User: Here are the two sequences for this design problem.
Target, peptidylprolyl isomerase from Theileria: MIQLDYAFPEDEEFLKKFEDVKLSTNLNMAIVNYKLNNFNDSIKHCNEVLSDYPDNLKALTRKAMSFMALCKLNEARSILMKILQLDENSEYAKKELERIKQIVTNK
Starting binder, an 80-residue minibinder: MEEEEFDIEEFKEFGNDKEIKYLASSLKKLDSDIKELKRILKFLPDEELKEFKNALKELEKMRKLIVKRLKRIKKERKKR
Where does the binder sit on the target?

Advisor: Its helices 2 and 3 lie against target helices that offer a greasy strip: F14, F18, V21, V32 and L36. Charged target residues, including D11 and K35, border that strip, and a loop near the target's start adds I2. On the binder, Y22, L37, I40 and F43 from helix 2 and F52, L59, M62 and L65 from helix 3 supply most of the nonpolar contact. E48 pairs with target K35, and R69 with target D11. Everything here, structures and rankings alike, is computed: a model scores each predicted interface, and no binding has been measured. The starting design is the first incumbent.

User: The first trial makes one substitution, D to F at position 33. What is D33 doing beforehand?

Advisor: D33 is on helix 2 and only grazes target T25 and M29. With phenylalanine there, predicted affinity is essentially unchanged, so the incumbent stays. F33 does gain contact with target K22, T25 and N26, while Y22 shifts from target F18 to L15. That exchange may be why the added aromatic surface brings no net benefit.

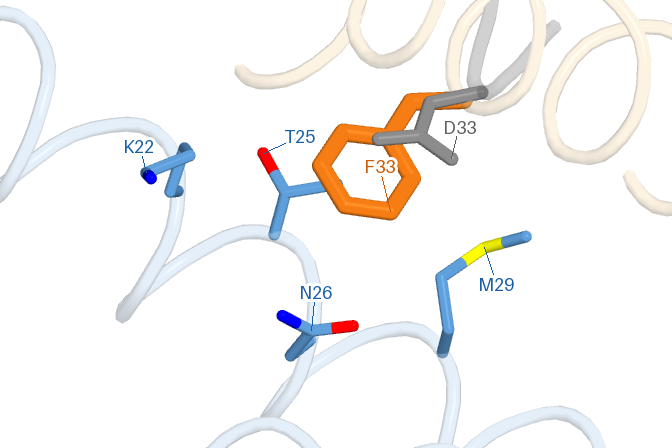
D to F at position 33, with the old side chain in gray, the new one in orange and target residues K22, T25, N26 and M29 in blue. These views use one predicted model apiece and draw its polar contacts as dashes; a bond that most other predictions lack is treated as absent in the text.

User: The next trial puts A in place of R at position 69. What does that arginine contribute?

Advisor: R69, on helix 3, forms a salt bridge with target D11. The alanine version is less likely to bind, by the model, and the incumbent is kept. The model no longer settles on a reliable placement, so there are no new contacts to read. Alanine has no charge to offer D11, and losing that pairing is the probable reason.

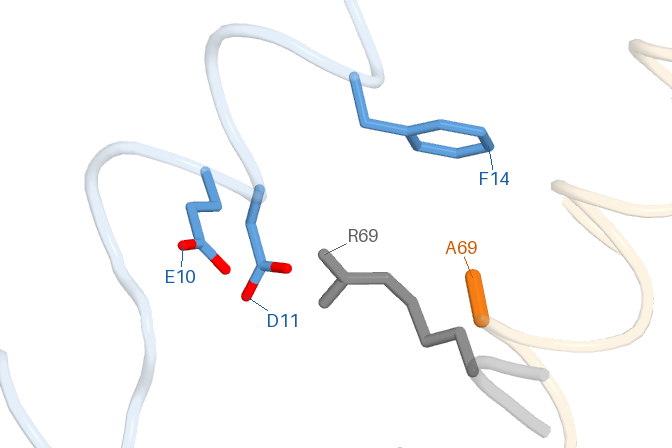
R to A at position 69, shown with target residues E10, D11 and F14.

User: Now two substitutions together: I to L at position 40 and F to L at position 52. Both stay nonpolar. What do the originals touch?

Advisor: I40, on helix 2, rests against target V32 and L36. F52, on helix 3, meets target N28 and V32. The pair is expected neither to help nor to hurt, and the incumbent remains. L40 keeps both of its neighbors, while L52 keeps V32 but gives up N28. One nonpolar side chain replaces another at each site, which may explain the small effect, though the trial can't separate the two.

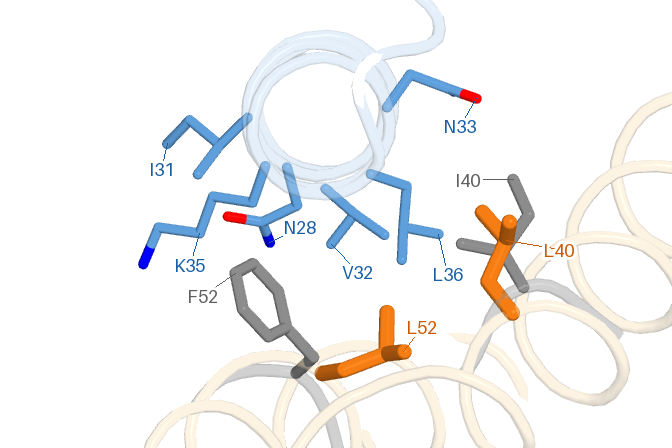
I to L at position 40 and F to L at position 52, near target residues N28, I31, V32, N33, K35 and L36.

User: The next trial is S to Q at position 26, a longer polar side chain. Is S26 at the interface?

Advisor: Yes, it sits on helix 2 against target F18. Predicted affinity barely moves, and the incumbent holds its place. Q26 still touches F18 and picks up no other partner. Both residues are polar and uncharged, so the similar result is unsurprising.

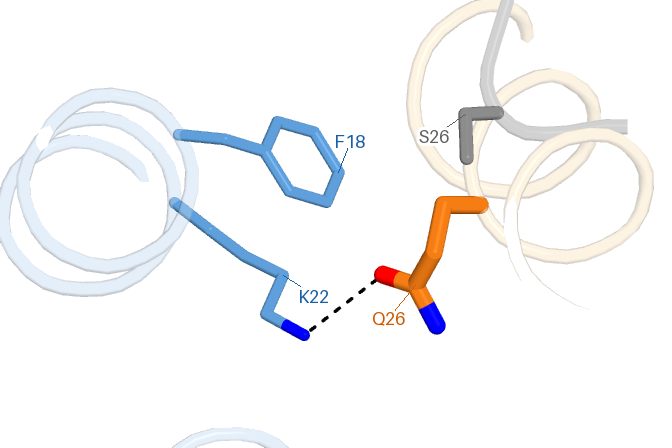
S to Q at position 26, with target residues F18 and K22.

User: Another pair: L to M at position 23 and A to E at position 55. What are L23 and A55 doing?

Advisor: Very little. L23, on helix 2, has no lasting contact with the target, and A55, on helix 3, just brushes target N28. The model sees no real difference in binding, so neither substitution is carried forward. Yet the contacts do change: M23 reaches target F14, and E55 hydrogen-bonds to target T25 and N28. Why those additions don't raise the prediction isn't evident from the contacts.

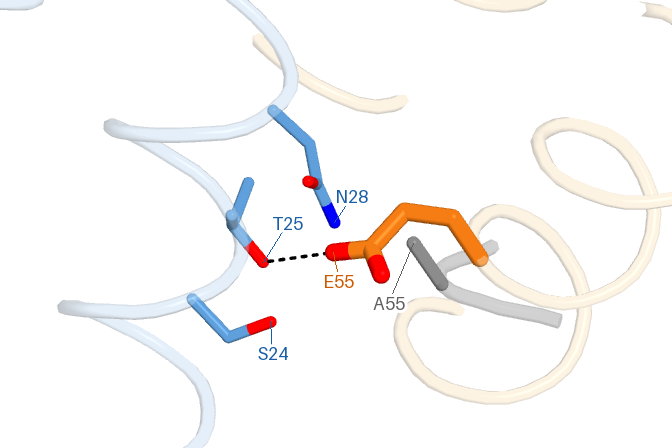
A to E at position 55, facing target residues S24, T25 and N28.

User: Next comes Y to T at position 22. What does the tyrosine touch?

Advisor: Y22 is on helix 2, against target I2 and F18. Threonine is expected to hurt binding, and the incumbent stays. No trustworthy arrangement of the complex emerges, so its contacts can't be compared. Threonine is much smaller and has no aromatic ring, so a plausible cause is lost nonpolar contact with this greasy patch.

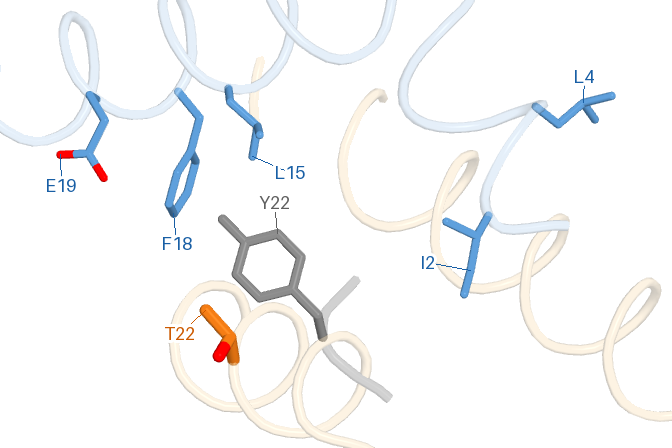
Y to T at position 22, with target residues I2, L4, L15, F18 and E19.

User: This trial returns to position 52, now F to A. Does the phenylalanine still have the same neighbors?

Advisor: It does: target N28 and V32, from helix 3. Even with so much side chain removed, predicted affinity stays about level, and the incumbent is retained. A52 leaves only a faint touch on V32. The contacts don't show what makes up for the loss; in this design, at least, the model doesn't appear to depend on that ring.

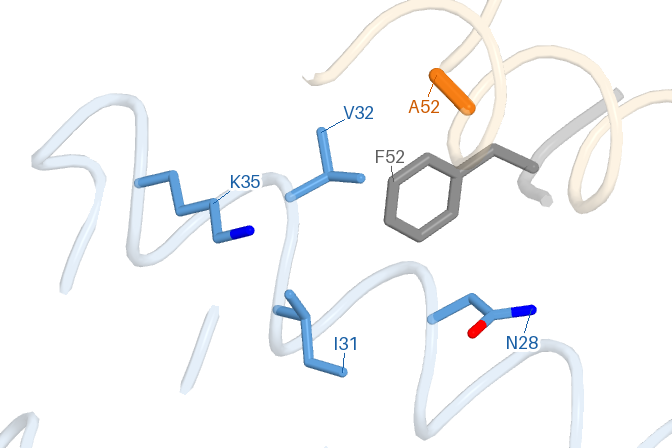
F to A at position 52, beside target residues N28, I31, V32 and K35.

User: Now K to R at position 18, together with A to N at position 55. What do those two do in the incumbent?

Advisor: K18, near the start of helix 2, has no settled target contact, and A55 still only brushes target N28. The double substitution is more likely to bind, by the model, and becomes the new incumbent. R18 forms a salt bridge with target D5, while N55 hydrogen-bonds to target T25 and N28. Both gains suit their polar or charged partners, but the trial doesn't show how much each contributes. E55 made similar hydrogen bonds earlier, without a higher prediction.

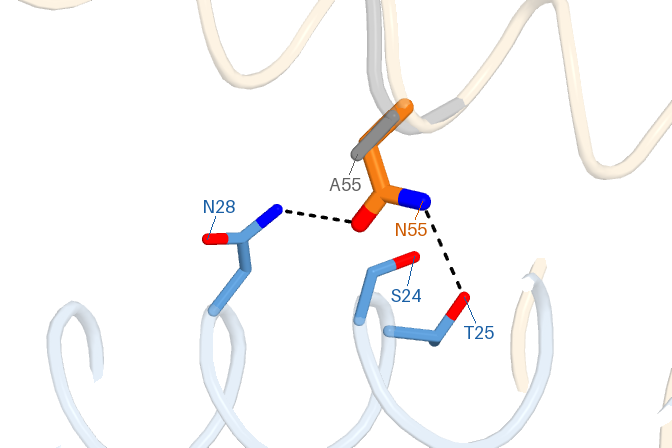
A to N at position 55, with target residues S24, T25 and N28.

User: From that new incumbent, the next trial combines E to Q at position 58 with R to E at position 77. What is there to lose?

Advisor: Not much direct contact. Both residues are on helix 3; E58 lightly touches target V21, and R77 has no steady partner. Predicted affinity is about the same, so the incumbent carries on. Q58 lightly touches V21 and S24, and E77 hydrogen-bonds to target Y6. Meanwhile, Y22 loses target L4 and E36 loses its hydrogen bond to target H45. Gains and losses may roughly cancel.

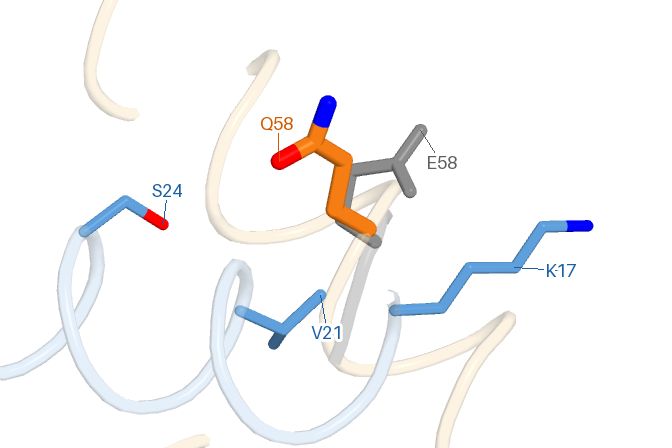
E to Q at position 58, near target residues K17, V21 and S24.

User: Position 58 comes up again, this time E to Y, with R to K at position 72. What does R72 touch?

Advisor: R72, also on helix 3, has no steady target contact here, and E58 has only that light touch on target V21. The pair is expected to hurt binding badly, and the incumbent stays. Y58 does lie against target K17 and V21, but Y22 loses target I2 and N55 loses its hydrogen bond to N28. Perhaps the bulky ring disturbs nearby contacts; with two substitutions made at once, that remains a guess.

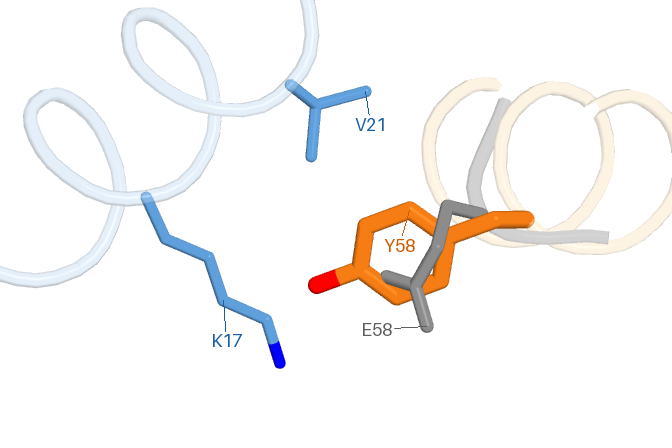
E to Y at position 58, with target residues K17 and V21.

User: The next trial tests I to L at position 40 by itself. Are its contacts the same as before?

Advisor: Yes, I40 still rests against target V32 and L36. Alone and in this incumbent, the substitution gives a higher predicted affinity, so L40 is carried forward. It keeps both contacts and adds target M29, while nearby L44 gains K35 and L36. The broader nonpolar contact is a likely reason. The earlier test of L40 came with L52 and a different incumbent, so the two results don't conflict.

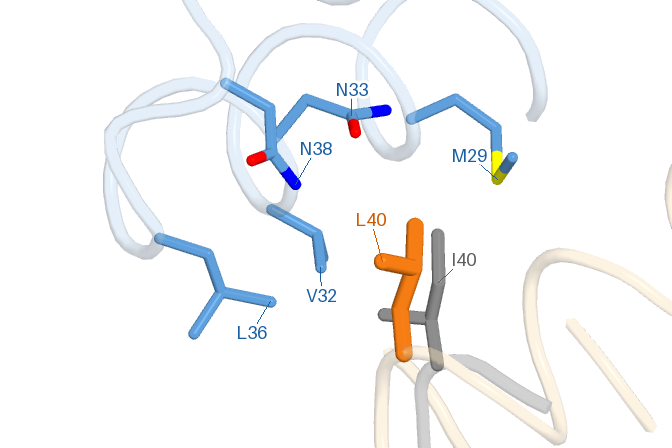
I to L at position 40, among target residues M29, V32, N33, L36 and N38.

User: Now Y to F at position 22 and E to A at position 51. Where do those stand?

Advisor: Y22 now touches only target F18, and E51, on helix 3, faintly meets target N28. The model rates the double substitution about equal to the incumbent, which stays in place. F22 keeps F18 and adds L15, while A51 touches nothing steadily. Phenylalanine preserves the aromatic ring, which may be why this version fares better than threonine did.

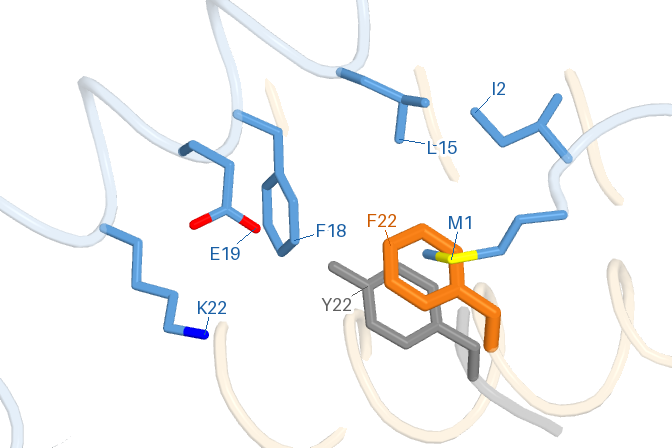
Y to F at position 22, with target residues M1, I2, L15, F18, E19 and K22.

User: Next, N to K at position 16 together with M to L at position 62. Is either one buried against the target?

Advisor: M62 is the one at the interface: from helix 3 it contacts target F14, K17, F18 and V21. N16, in the loop before helix 2, has no steady contact. Together they are expected to help, and this design becomes the incumbent. L62 keeps K17, F18 and V21 but drops F14, and K16 still touches nothing steadily. Nearby, D17 gains a hydrogen bond to target Y6. The contacts don't settle which substitution matters, or whether both do.

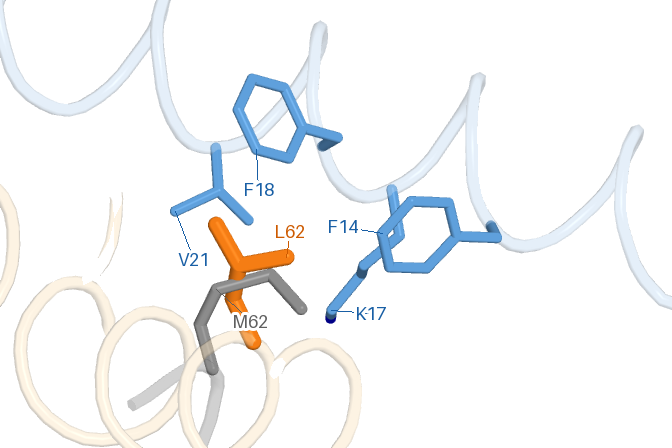
M to L at position 62, against target residues F14, K17, F18 and V21.

User: Position 22 again, now Y to R. What is the tyrosine touching in this incumbent?

Advisor: Nothing steadily, by this prediction. Even so, arginine is less likely to bind, by the model, and the incumbent is unchanged. R22 finds no steady partner either, while D17 loses its hydrogen bond to target Y6 and R18 loses one to Q3. A positive charge may simply suit this mostly nonpolar neighborhood poorly.

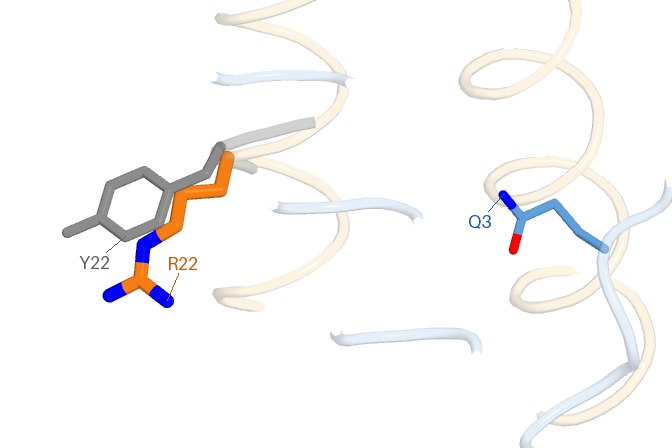
Y to R at position 22, with target residue Q3.

User: The next trial is E to Q at position 36, which removes a charge. What does E36 do?

Advisor: On helix 2, it lies against target M29. Predicted affinity hardly changes, and the incumbent is kept. Q36 holds the same contact, although R18 loses its hydrogen bond to target Q3 and L23 loses I2. M29 is uncharged, so it probably gives little reason to prefer glutamate over glutamine.

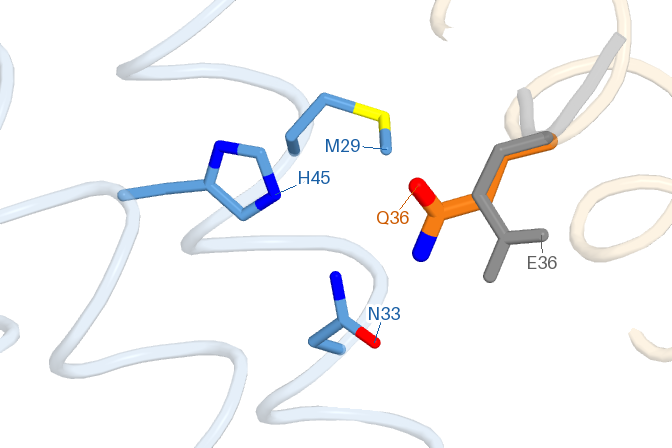
E to Q at position 36, near target residues M29, N33 and H45.

User: Now L to F at position 23 with F to L at position 52. What do these two hold in the incumbent?

Advisor: More than they did at the outset. L23 contacts target I2 and F14, and F52 contacts N28, I31 and V32. Predicted affinity falls sharply, so neither substitution is kept. F23 retains F14 but loses I2; L52 loses I31. D17, R18 and E19 also lose hydrogen bonds to target Y6, Q3 and D5, respectively. Weaker contact at several places fits the drop, but the trial can't say which substitution causes it.

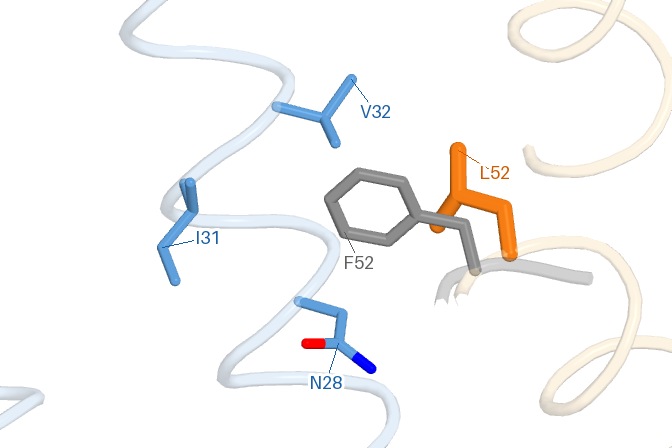
F to L at position 52, with target residues N28, I31 and V32.

User: E to Q at position 36 returns, this time with K to R at position 57. Does K57 reach the target?

Advisor: Not steadily; it is on helix 3, while E36 still lies against target M29. The model again finds no meaningful change, and the incumbent stays. Q36 keeps M29, and R57 gains no steady contact. Swapping one positive side chain for another away from the contacts would be expected to matter little.

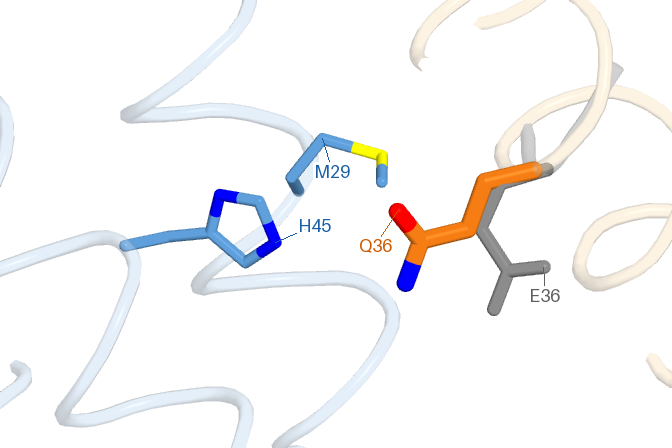
E to Q at position 36, with target residues M29 and H45.

User: The next trial puts M in place of D at position 33. What does D33 touch now?

Advisor: It lies against target T25. Methionine is expected to hurt, and the incumbent remains. M33 keeps T25 and adds M29, but the whole binder shifts, and the hydrogen bonds from D17 to target Y6 and from R18 to Q3 disappear. The local nonpolar gain probably doesn't repay those losses.

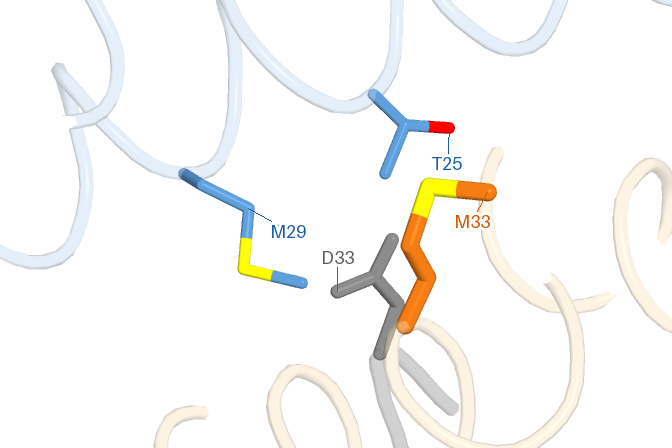
D to M at position 33, beside target residues T25 and M29.

User: That closes the run. Which design comes out best overall?

Advisor: The incumbent from the trial of K16 and L62. It differs from the start by K18R, A55N, I40L, N16K and M62L, and its predicted affinity is far higher.
Best design: MEEEEFDIEEFKEFGKDREIKYLASSLKKLDSDIKELKRLLKFLPDEELKEFKNNLKELEKLRKLIVKRLKRIKKERKKR

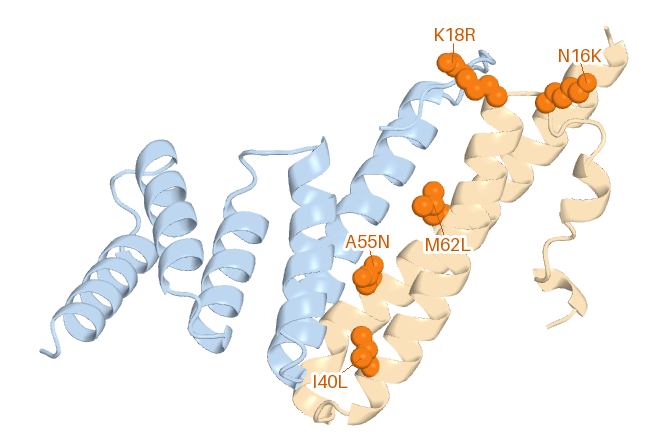
The whole complex, with the target in pale blue, the binder in pale orange and the side chains that differ from the start as orange spheres.

User: So what does this target want from a binder?

Advisor: The predictions favor a nonpolar core with well-placed polar and charged contacts around it. In the core, leucine at 40 has the clearest support, meeting target M29, V32 and L36. Leucine at 62 suits F18 and V21, though it was tested only alongside K16. Position 22 favors an aromatic residue: threonine and arginine both lower the prediction, while phenylalanine, tested with A51, holds level.

Around that core, keep a positive charge at 69 for target D11. Arginine at 18 can pair with D5, and asparagine at 55 can hydrogen-bond to T25 and N28; they improved the prediction together, so their shares are unknown. Positions 26 and 36 tolerate the polar swaps tried.

Be wary of adding bulk or greasy surface just to gain a contact. At 33, phenylalanine brings no benefit and methionine hurts. Tyrosine at 58 fares very badly, though alongside K72. Avoid combining F23 with L52 as well, but don't blame either alone: alanine at 52 was tolerated in the starting design. The broader lesson is to judge a substitution by the whole predicted interface, since a new local contact can come with losses elsewhere.